# Reading a Minibinder Interface: The ChrR-like Cupin Domain

The target is a ChrR-like cupin domain-containing protein.

Target sequence: MPRVVLARGPVPRQGEVMSNETQSGTENNLKTVIHVEDVEPREVAPGILRRKLPATDYARGWLIDFAAGTEWPEVDQHPTEERYFVISGEVIDGGERHGPGSYVVFAPGSEHRPRTETGARMLGISMMNA

Starting minibinder: SPAEENADEIVAILNNSLEAVRNGEDDANDAAYDNLKLAYKRMEAPDAVIARLKEVRAQVTDPKEILVVDQFIGFAKVKRRKLQQ

Predicted structure:
């Protein structure tokens, strides 16, 4: 059973989850919460897994896991502004090494072909406007 | 012509995204992004593509479809600037 449905259910998320309720009493989809471990990964290349995270009209996100010794299968072209945050391991990109905590921003029209020697996990975000 | 054939290909990719929106699928946003990336990769004649996309833009009225077409137009302009380098 996909936990994404359960994470969106009426059961409140305890702890640091802060609710921004509208005073009009209007019920709407102002917040979406998922746990990445509940999202089914897809292998987009040998040793590279991608999880599609909830998207809106304005942005979309992915969690990407690179096994050690992997490289994106081709030059990845960015029509939009794209960003990634390195959660774990090390991403080698444009001849630079980005360890955990690295926040990288790519302008529209940029491109890259990231790889890793150690393995890595990154959160990616694409902005859907041009 | 090669330019018009390229525009035909890009419009076909756009139509796949518009179909996903028309079907009301939750994955329509993901389909639109995947198809946008594909269109950007395959676009070789952005002036012809932009002209065709503007023709499509004149025919859509649904706000979600308008957004998708406008995104394709904007990204075609990004590709045009890239290719002029």
């Amino acid at each position: 059973m996909p936990r994404v449905v359960l994470a969106r259910g009426p059961v409140p998320r305890q702890g640091e989850v802060m609710s921004n309720e509208t005073q009009s009493g209007t019920e709407n989809n102002l917040k979406t919460v998922i746990h990445v471990e509940d999202v089914e990964p897809r292998e987009v290349a040998p040793g590279i897994l991608r999880r599609k995270l909830p998207a809106t009209d304005y942005a979309r996100g992915w969690l990407i896991d690179f096994a050690a010794g992997t490289e994106w299968p081709e030059v990845d072209q960015h029509p939009t502004e794209e960003r990634y945050f390195v959660i774990s391991g090390e991403v080698i990109d444009g001849g630079e090494r980005h360890g955990p905590g690295s926040y990288v921003v790519f302008a529209p029209g940029s491109e890259h072909r990231p790889r890793t020697e150690t393995g890595a996990r990154m959160l990616g975000i694409s902005m859907m406007n041009a | 012509s090669p330019a018009e054939e390229n525009a035909d290909e890009i419009v076909a990719i756009l139509n796949n995204s518009l179909e996903a929106v028309r079907n009301g699928e939750d994955d329509a946003n993901d389909a639109a992004y995947d198809n946008l990336k594909l269109a950007y990769k395959r676009m070789e004649a952005p002036d012809a593509v932009i002209a065709r996309l503007k023709e499509v833009r004149a025919q859509v009225t649904d706000p979600k479809e308008i957004l998708v077409v406008d995104q394709f137009i904007g990204f075609a302009k990004v590709k045009r600037r890239k290719l002029q380098q």

Every structure and binding outcome here is computed, and none has been measured.

## 1. K82Y

Problem: What's the likely effect of K82Y in the binder?

Solution: Likely no real change in predicted binding. K82, on binder helix 4, forms a salt bridge with target E111 and a hydrogen bond to the backbone of target G109. Tyrosine only grazes these residues, which suggests that the polar links are dispensable. The starting design remains the current lead.

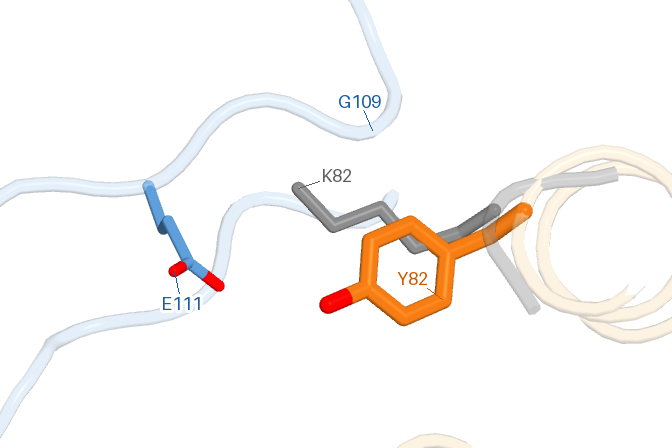
K82Y beside target G109 and E111, with the old side chain gray, the new one orange and target residues blue. Dashes in these pictures mark polar contacts in a single prediction; the text follows the consensus of the predictions, so the two can differ.

## 2. Y33I+K37Y

Problem: Is binding preserved in the Y33I+K37Y mutant?

Solution: No, predicted binding is reduced. On binder helix 2, Y33 lies against target R60, W62, S126 and M128, hydrogen-bonding to target E82 and S126, while K37 pairs with the target's acidic D76 and E82. The mutant cannot be placed reliably. Losing the aromatic ring at 33 or the charge at 37 could be responsible.

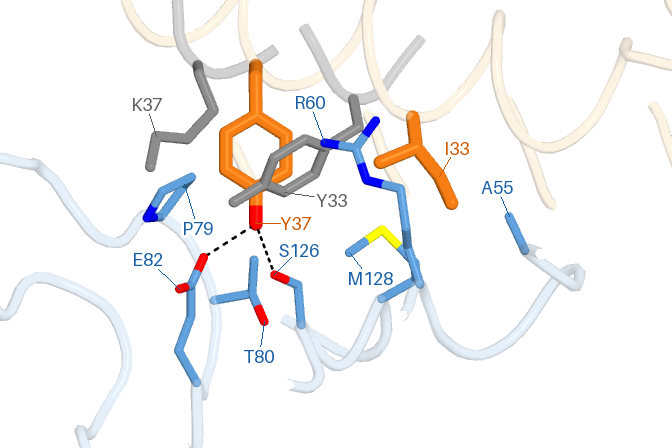
Y33I+K37Y with target R60, P79, E82, S126 and M128.

## 3. Y40L

Problem: Is Y40L predicted to strengthen or weaken binding?

Solution: It is predicted to weaken it greatly. Y40, on helix 2, rests against target Q77 and P79, and the leucine mutant has no dependable bound structure. Aromatic rings often stack well on proline, so a branched side chain may be a poor substitute.

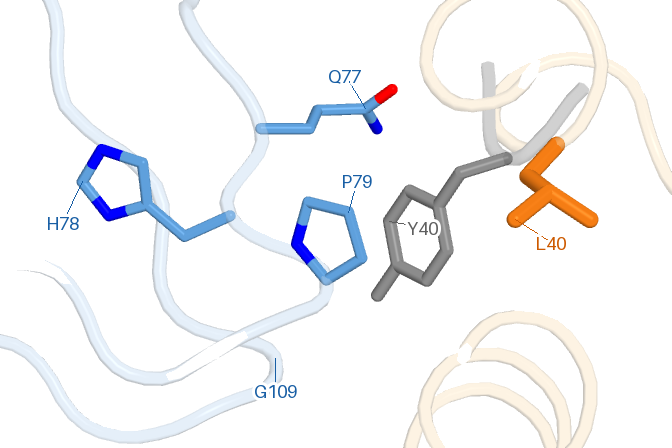
Y40L laid onto the earlier pose, near target Q77, H78 and P79.

## 4. K82V

Problem: If we swap in K82V, does the binder hold on any differently?

Solution: Yes, it is predicted to hold on far better. Valine gives up lysine's polar links and settles against target G109. Since tyrosine brings no gain, removing the charge seems insufficient; an aliphatic side chain may fit better against glycine's exposed backbone. This mutant becomes the current lead.

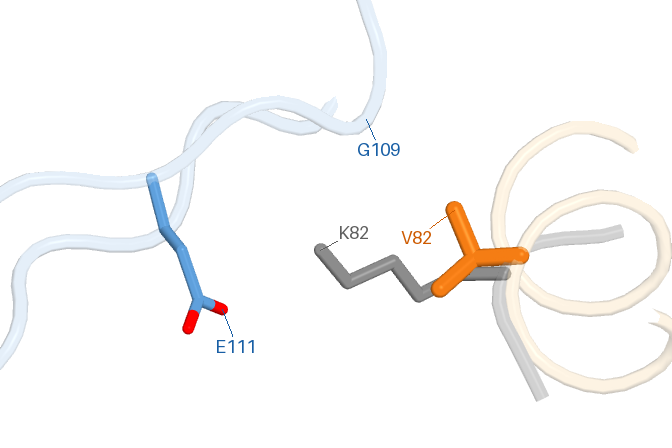
K82V beside target G109 and E111.

## 5. N29D+V78F

Problem: Is N29D+V78F predicted to bind more strongly?

Solution: No, it is predicted to bind much more weakly. In the current lead, the backbone of N29 on helix 2 hydrogen-bonds to target R60, and V78 on helix 4 sits against target P108. Phenylalanine might crowd that spot, but the mutant's placement is uncertain, and this pair alone cannot assign blame.

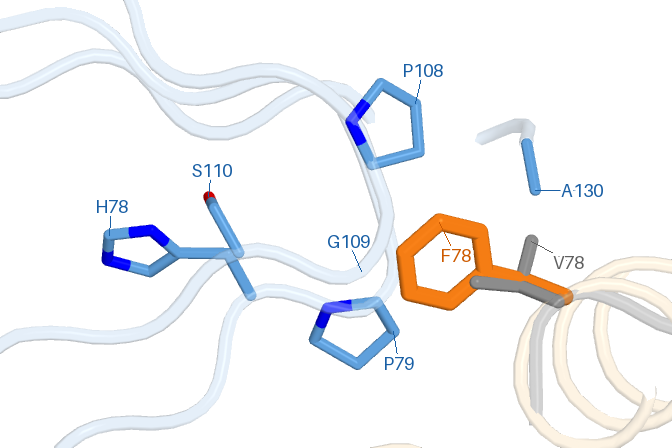
V78F laid onto the earlier pose, near target P79, P108 and G109.

## 6. A31I

Problem: What is A31I likely to do?

Solution: Likely little, as predicted binding stays level. Neither side chain at this helix 2 position keeps contact with the target. Binder Y33 loses its hydrogen bonds to target E82 and S126 without evident cost.

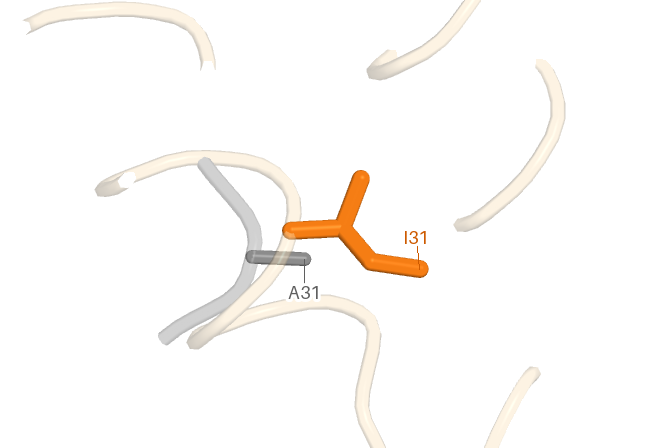
A31I, with no target residue close enough to draw.

## 7. K37H+G74L

Problem: Does K37H+G74L preserve binding?

Solution: No, predicted binding falls sharply. Histidine still meets target P79 but lacks lysine's salt bridge to target D76 and hydrogen bond to the backbone of target Q77. Binder Y33 also loses its bond to target E82. On helix 4, where glycine only brushes target A130, L74 reaches target N129. The shorter, mostly neutral histidine is a plausible cause, though the edits are not separated.

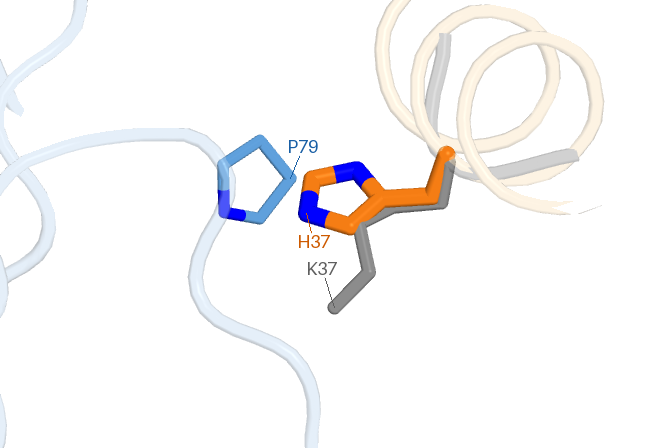
K37H near target P79, with the old binder laid onto the new pose.

## 8. K37H+Y40S

Problem: Should we expect K37H+Y40S to strengthen or weaken binding?

Solution: It is predicted to weaken it severely. K37 and Y40 together cover target D76, Q77 and P79. No trustworthy pose emerges for the mutant, but shortening both side chains probably leaves that stretch poorly held.

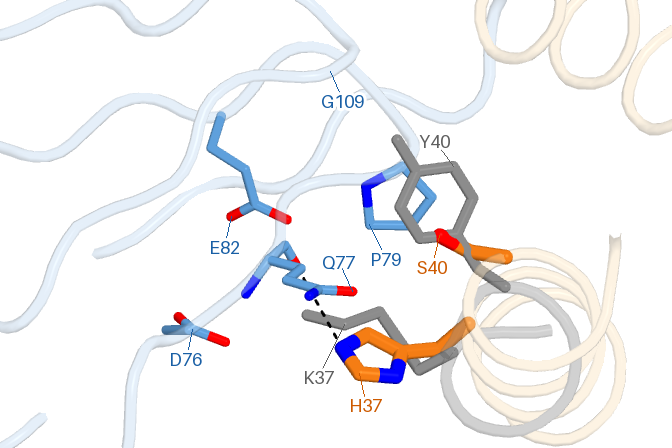
K37H+Y40S with target D76, Q77 and P79.

## 9. A32V+L67M

Problem: Does A32V+L67M alter the binder's hold?

Solution: Yes, the modelled hold improves. On helix 2, V32 just reaches target M128, where alanine has no lasting contact. On helix 4, M67 leans on target D57 as leucine does. A closer fit at either site could explain the gain. Both edits pass into the current lead.

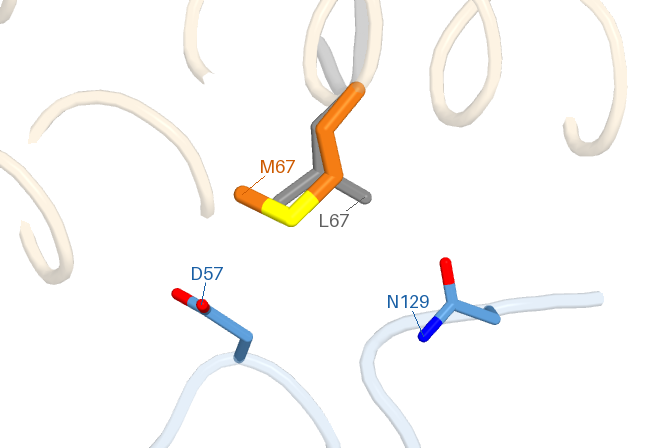
L67M beside target D57 and N129.

## 10. K41R

Problem: Is the K41R mutant predicted to bind more strongly?

Solution: No, the prediction is comparable. K41, on helix 2, forms a salt bridge with target E74, whereas arginine merely skims target Q77. That bridge apparently contributes little.

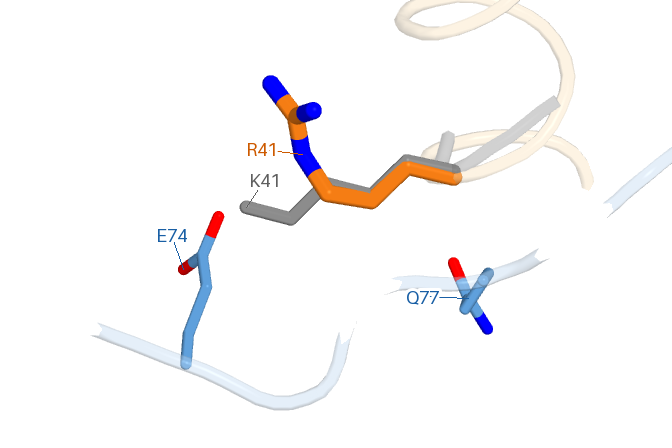
K41R near target E74 and Q77.

## 11. A31I+F75I

Problem: What's the likely effect of A31I+F75I?

Solution: A gain in predicted binding. I31 stays clear of the target. On helix 4, I75 keeps phenylalanine's contact with target P79 but drops target T80, and binder Q71 now lies against target M128. A31I alone is neutral in an earlier lead, so F75I is the likelier contributor, perhaps by letting the helix settle closer. The current lead takes both edits.

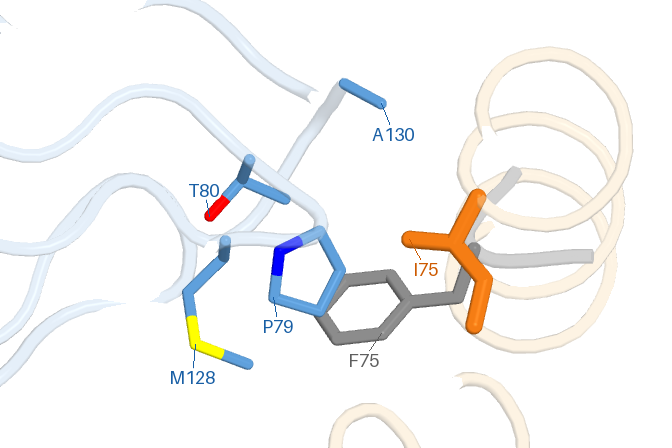
F75I with target P79, T80, M128 and A130.

## 12. V82M

Problem: Is binding preserved with V82M?

Solution: Yes, predicted binding is essentially preserved. Methionine rests on target G109 just as valine does, suggesting that aliphatic character matters more here than length. The current lead keeps valine.

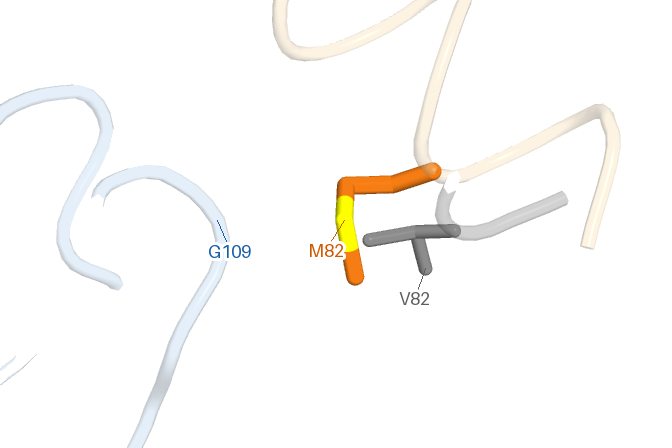
V82M beside target G109.

## 13. D26T

Problem: Is D26T predicted to strengthen or weaken binding?

Solution: Neither; predicted binding stays about the same. Position 26 lies in a binder loop, where neither aspartate nor threonine engages the target consistently.

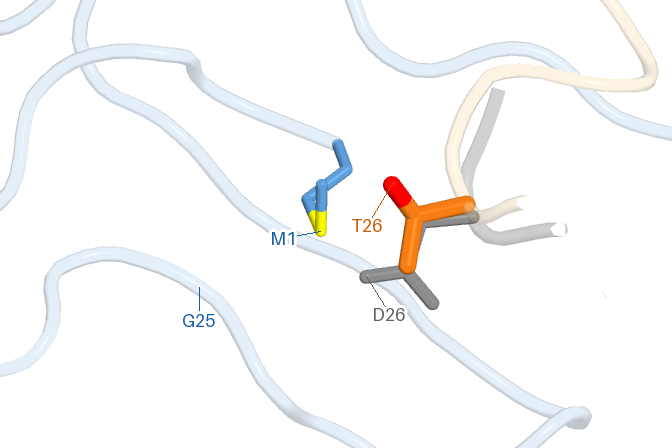
D26T with target M1 and G25.

## 14. L36M+Q71N

Problem: With L36M+Q71N, does the binder hold on any differently?

Solution: Not really; the computed hold is similar. M36 on helix 2 meets target M128 more fully than leucine does. The shorter N71 leaves that methionine and touches target N129 without glutamine's hydrogen bond. Binder D34 gains salt bridges to target K52 and R60, while binder N29 and D30 lose polar links. These changes may offset each other.

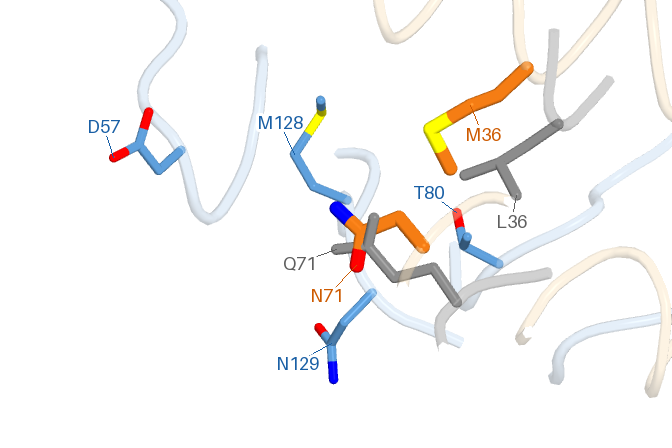
L36M+Q71N with target D57, T80, M128 and N129.

## 15. S1N+N29D

Problem: Is S1N+N29D expected to bind more strongly?

Solution: No, it is expected to bind comparably. Binder position 1 stays off the interface. D29 trades asparagine's hydrogen bonds with target T56 and R60 for salt bridges to target K52 and R60, keeping its own backbone bond but leaving target M128. This tolerance points toward V78F as the trouble in mutant 5, although the backgrounds differ.

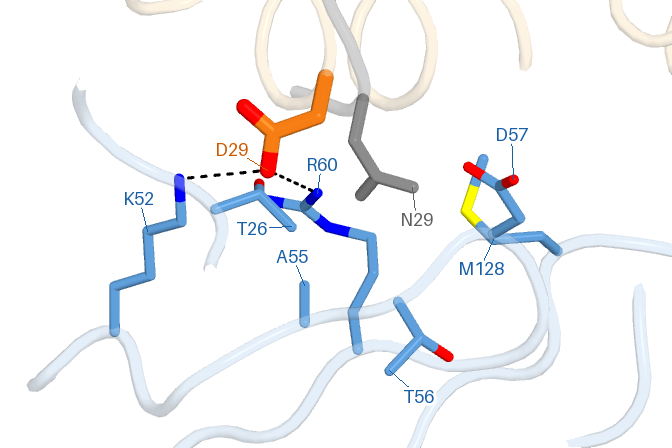
N29D with target K52, T56, R60 and M128.

## 16. Y33W

Problem: What is the likely result of Y33W?

Solution: Likely no real change in predicted binding. Tryptophan covers the same target residues, R60, W62, S126 and M128, without tyrosine's hydrogen bond to that serine. A broad aromatic face seems to matter more than the hydroxyl.

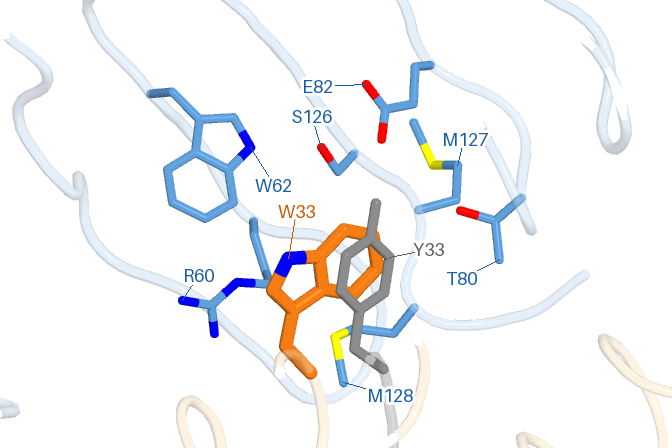
Y33W with target R60, W62, S126 and M128.

## 17. Q71Y

Problem: Does the Q71Y mutant preserve binding?

Solution: Yes, modelled binding is essentially preserved. Tyrosine lies along target M128 and N129, and its hydrogen bond goes to the backbone of target D57 instead of N129. Binder N29 shifts its contacts toward target A55, T56 and D57, while binder D30 loses target K52. The exchange looks even.

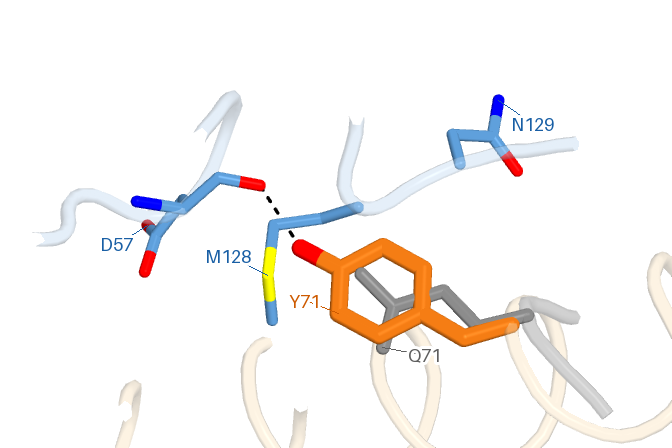
Q71Y beside target D57, M128 and N129.

## 18. L36K+V78A

Problem: Is L36K+V78A predicted to strengthen or weaken binding?

Solution: It is predicted to weaken it. K36 gains a hydrogen bond to the backbone of target M128, but A78 hardly reaches target P108, and binder Y33 loses contact with target S126 and M128. Thinner packing probably outweighs the new bond, and either edit could contribute.

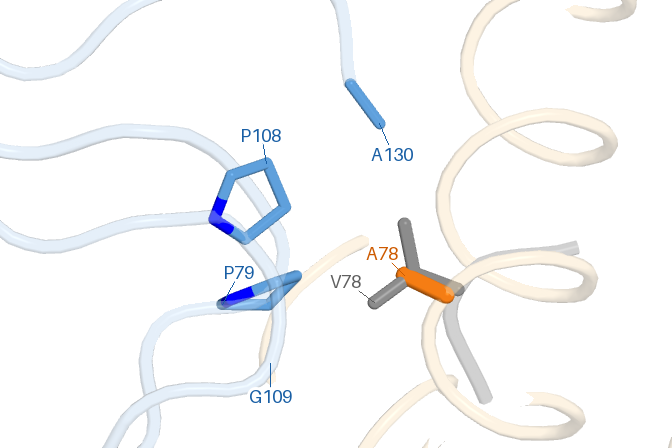
V78A near target P79, P108 and G109.

## 19. Y33I+Q71M

Problem: If we swap in Y33I+Q71M, does the hold change?

Solution: Yes, the binder is predicted to lose much of its hold. I33 retains target R60 and M128 but misses target W62 and S126. M71 keeps target M128 without the hydrogen bond to target N129. Elsewhere, binder N29, D30 and K37 lose polar links as D34 gains salt bridges. Both mutants containing Y33I fare worse while Y33W holds level, suggesting a need for the ring, though Y33I is never tested alone.

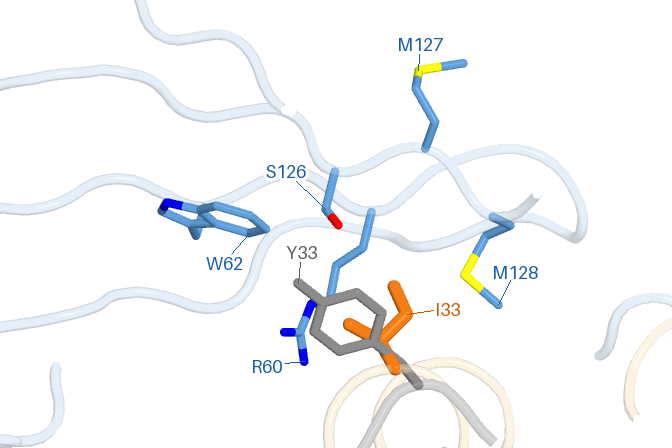
Y33I with target R60, W62, S126 and M128.

## What this target wants from a binder

The best design carries A31I+A32V+L67M+F75I+K82V. It has a confidently modelled interface and is predicted to bind far better than the start.

Final sequence: SPAEENADEIVAILNNSLEAVRNGEDDANDIVYDNLKLAYKRMEAPDAVIARLKEVRAQVTDPKEIMVVDQFIGIAKVKRRVLQQ

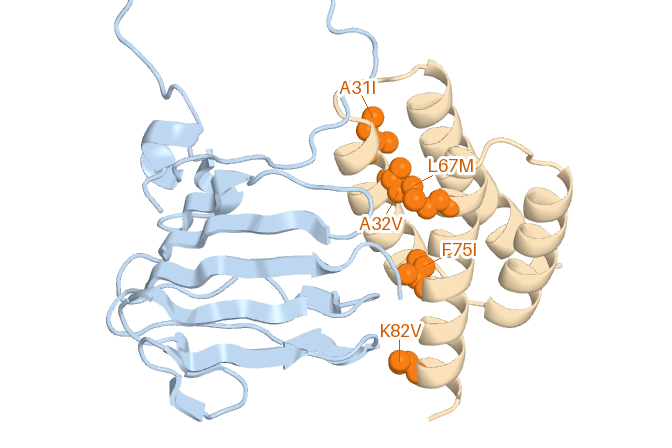
The final complex, with the target pale blue, the binder pale orange and side chains that differ from the start as orange spheres.

On binder helix 2, the predictions favor tyrosine or tryptophan at 33, spread across target R60, W62, S126 and M128, and tyrosine at 40, against target Q77 and P79. They also favor keeping lysine at 37, within reach of target D76, although that evidence comes from paired edits. Binder N29 and D30 supply polar partners for target R60, and aspartate is tolerated at 29.

On helix 4, they favor aliphatic side chains: valine or methionine at 82 against target G109, valine at 78 against target P108, and probably isoleucine at 75 against target P79. Binder M67 is supported only together with V32 on helix 2.

The predictions argue against leucine at 40 and, less directly, against removing the ring at 33, replacing the lysine at 37, or making 78 much larger or smaller. The edits tried alone at binder positions 26, 31, 41 and 71 make little difference. Overall, well-fitted packing appears to count for more on this target than an extra hydrogen bond or salt bridge.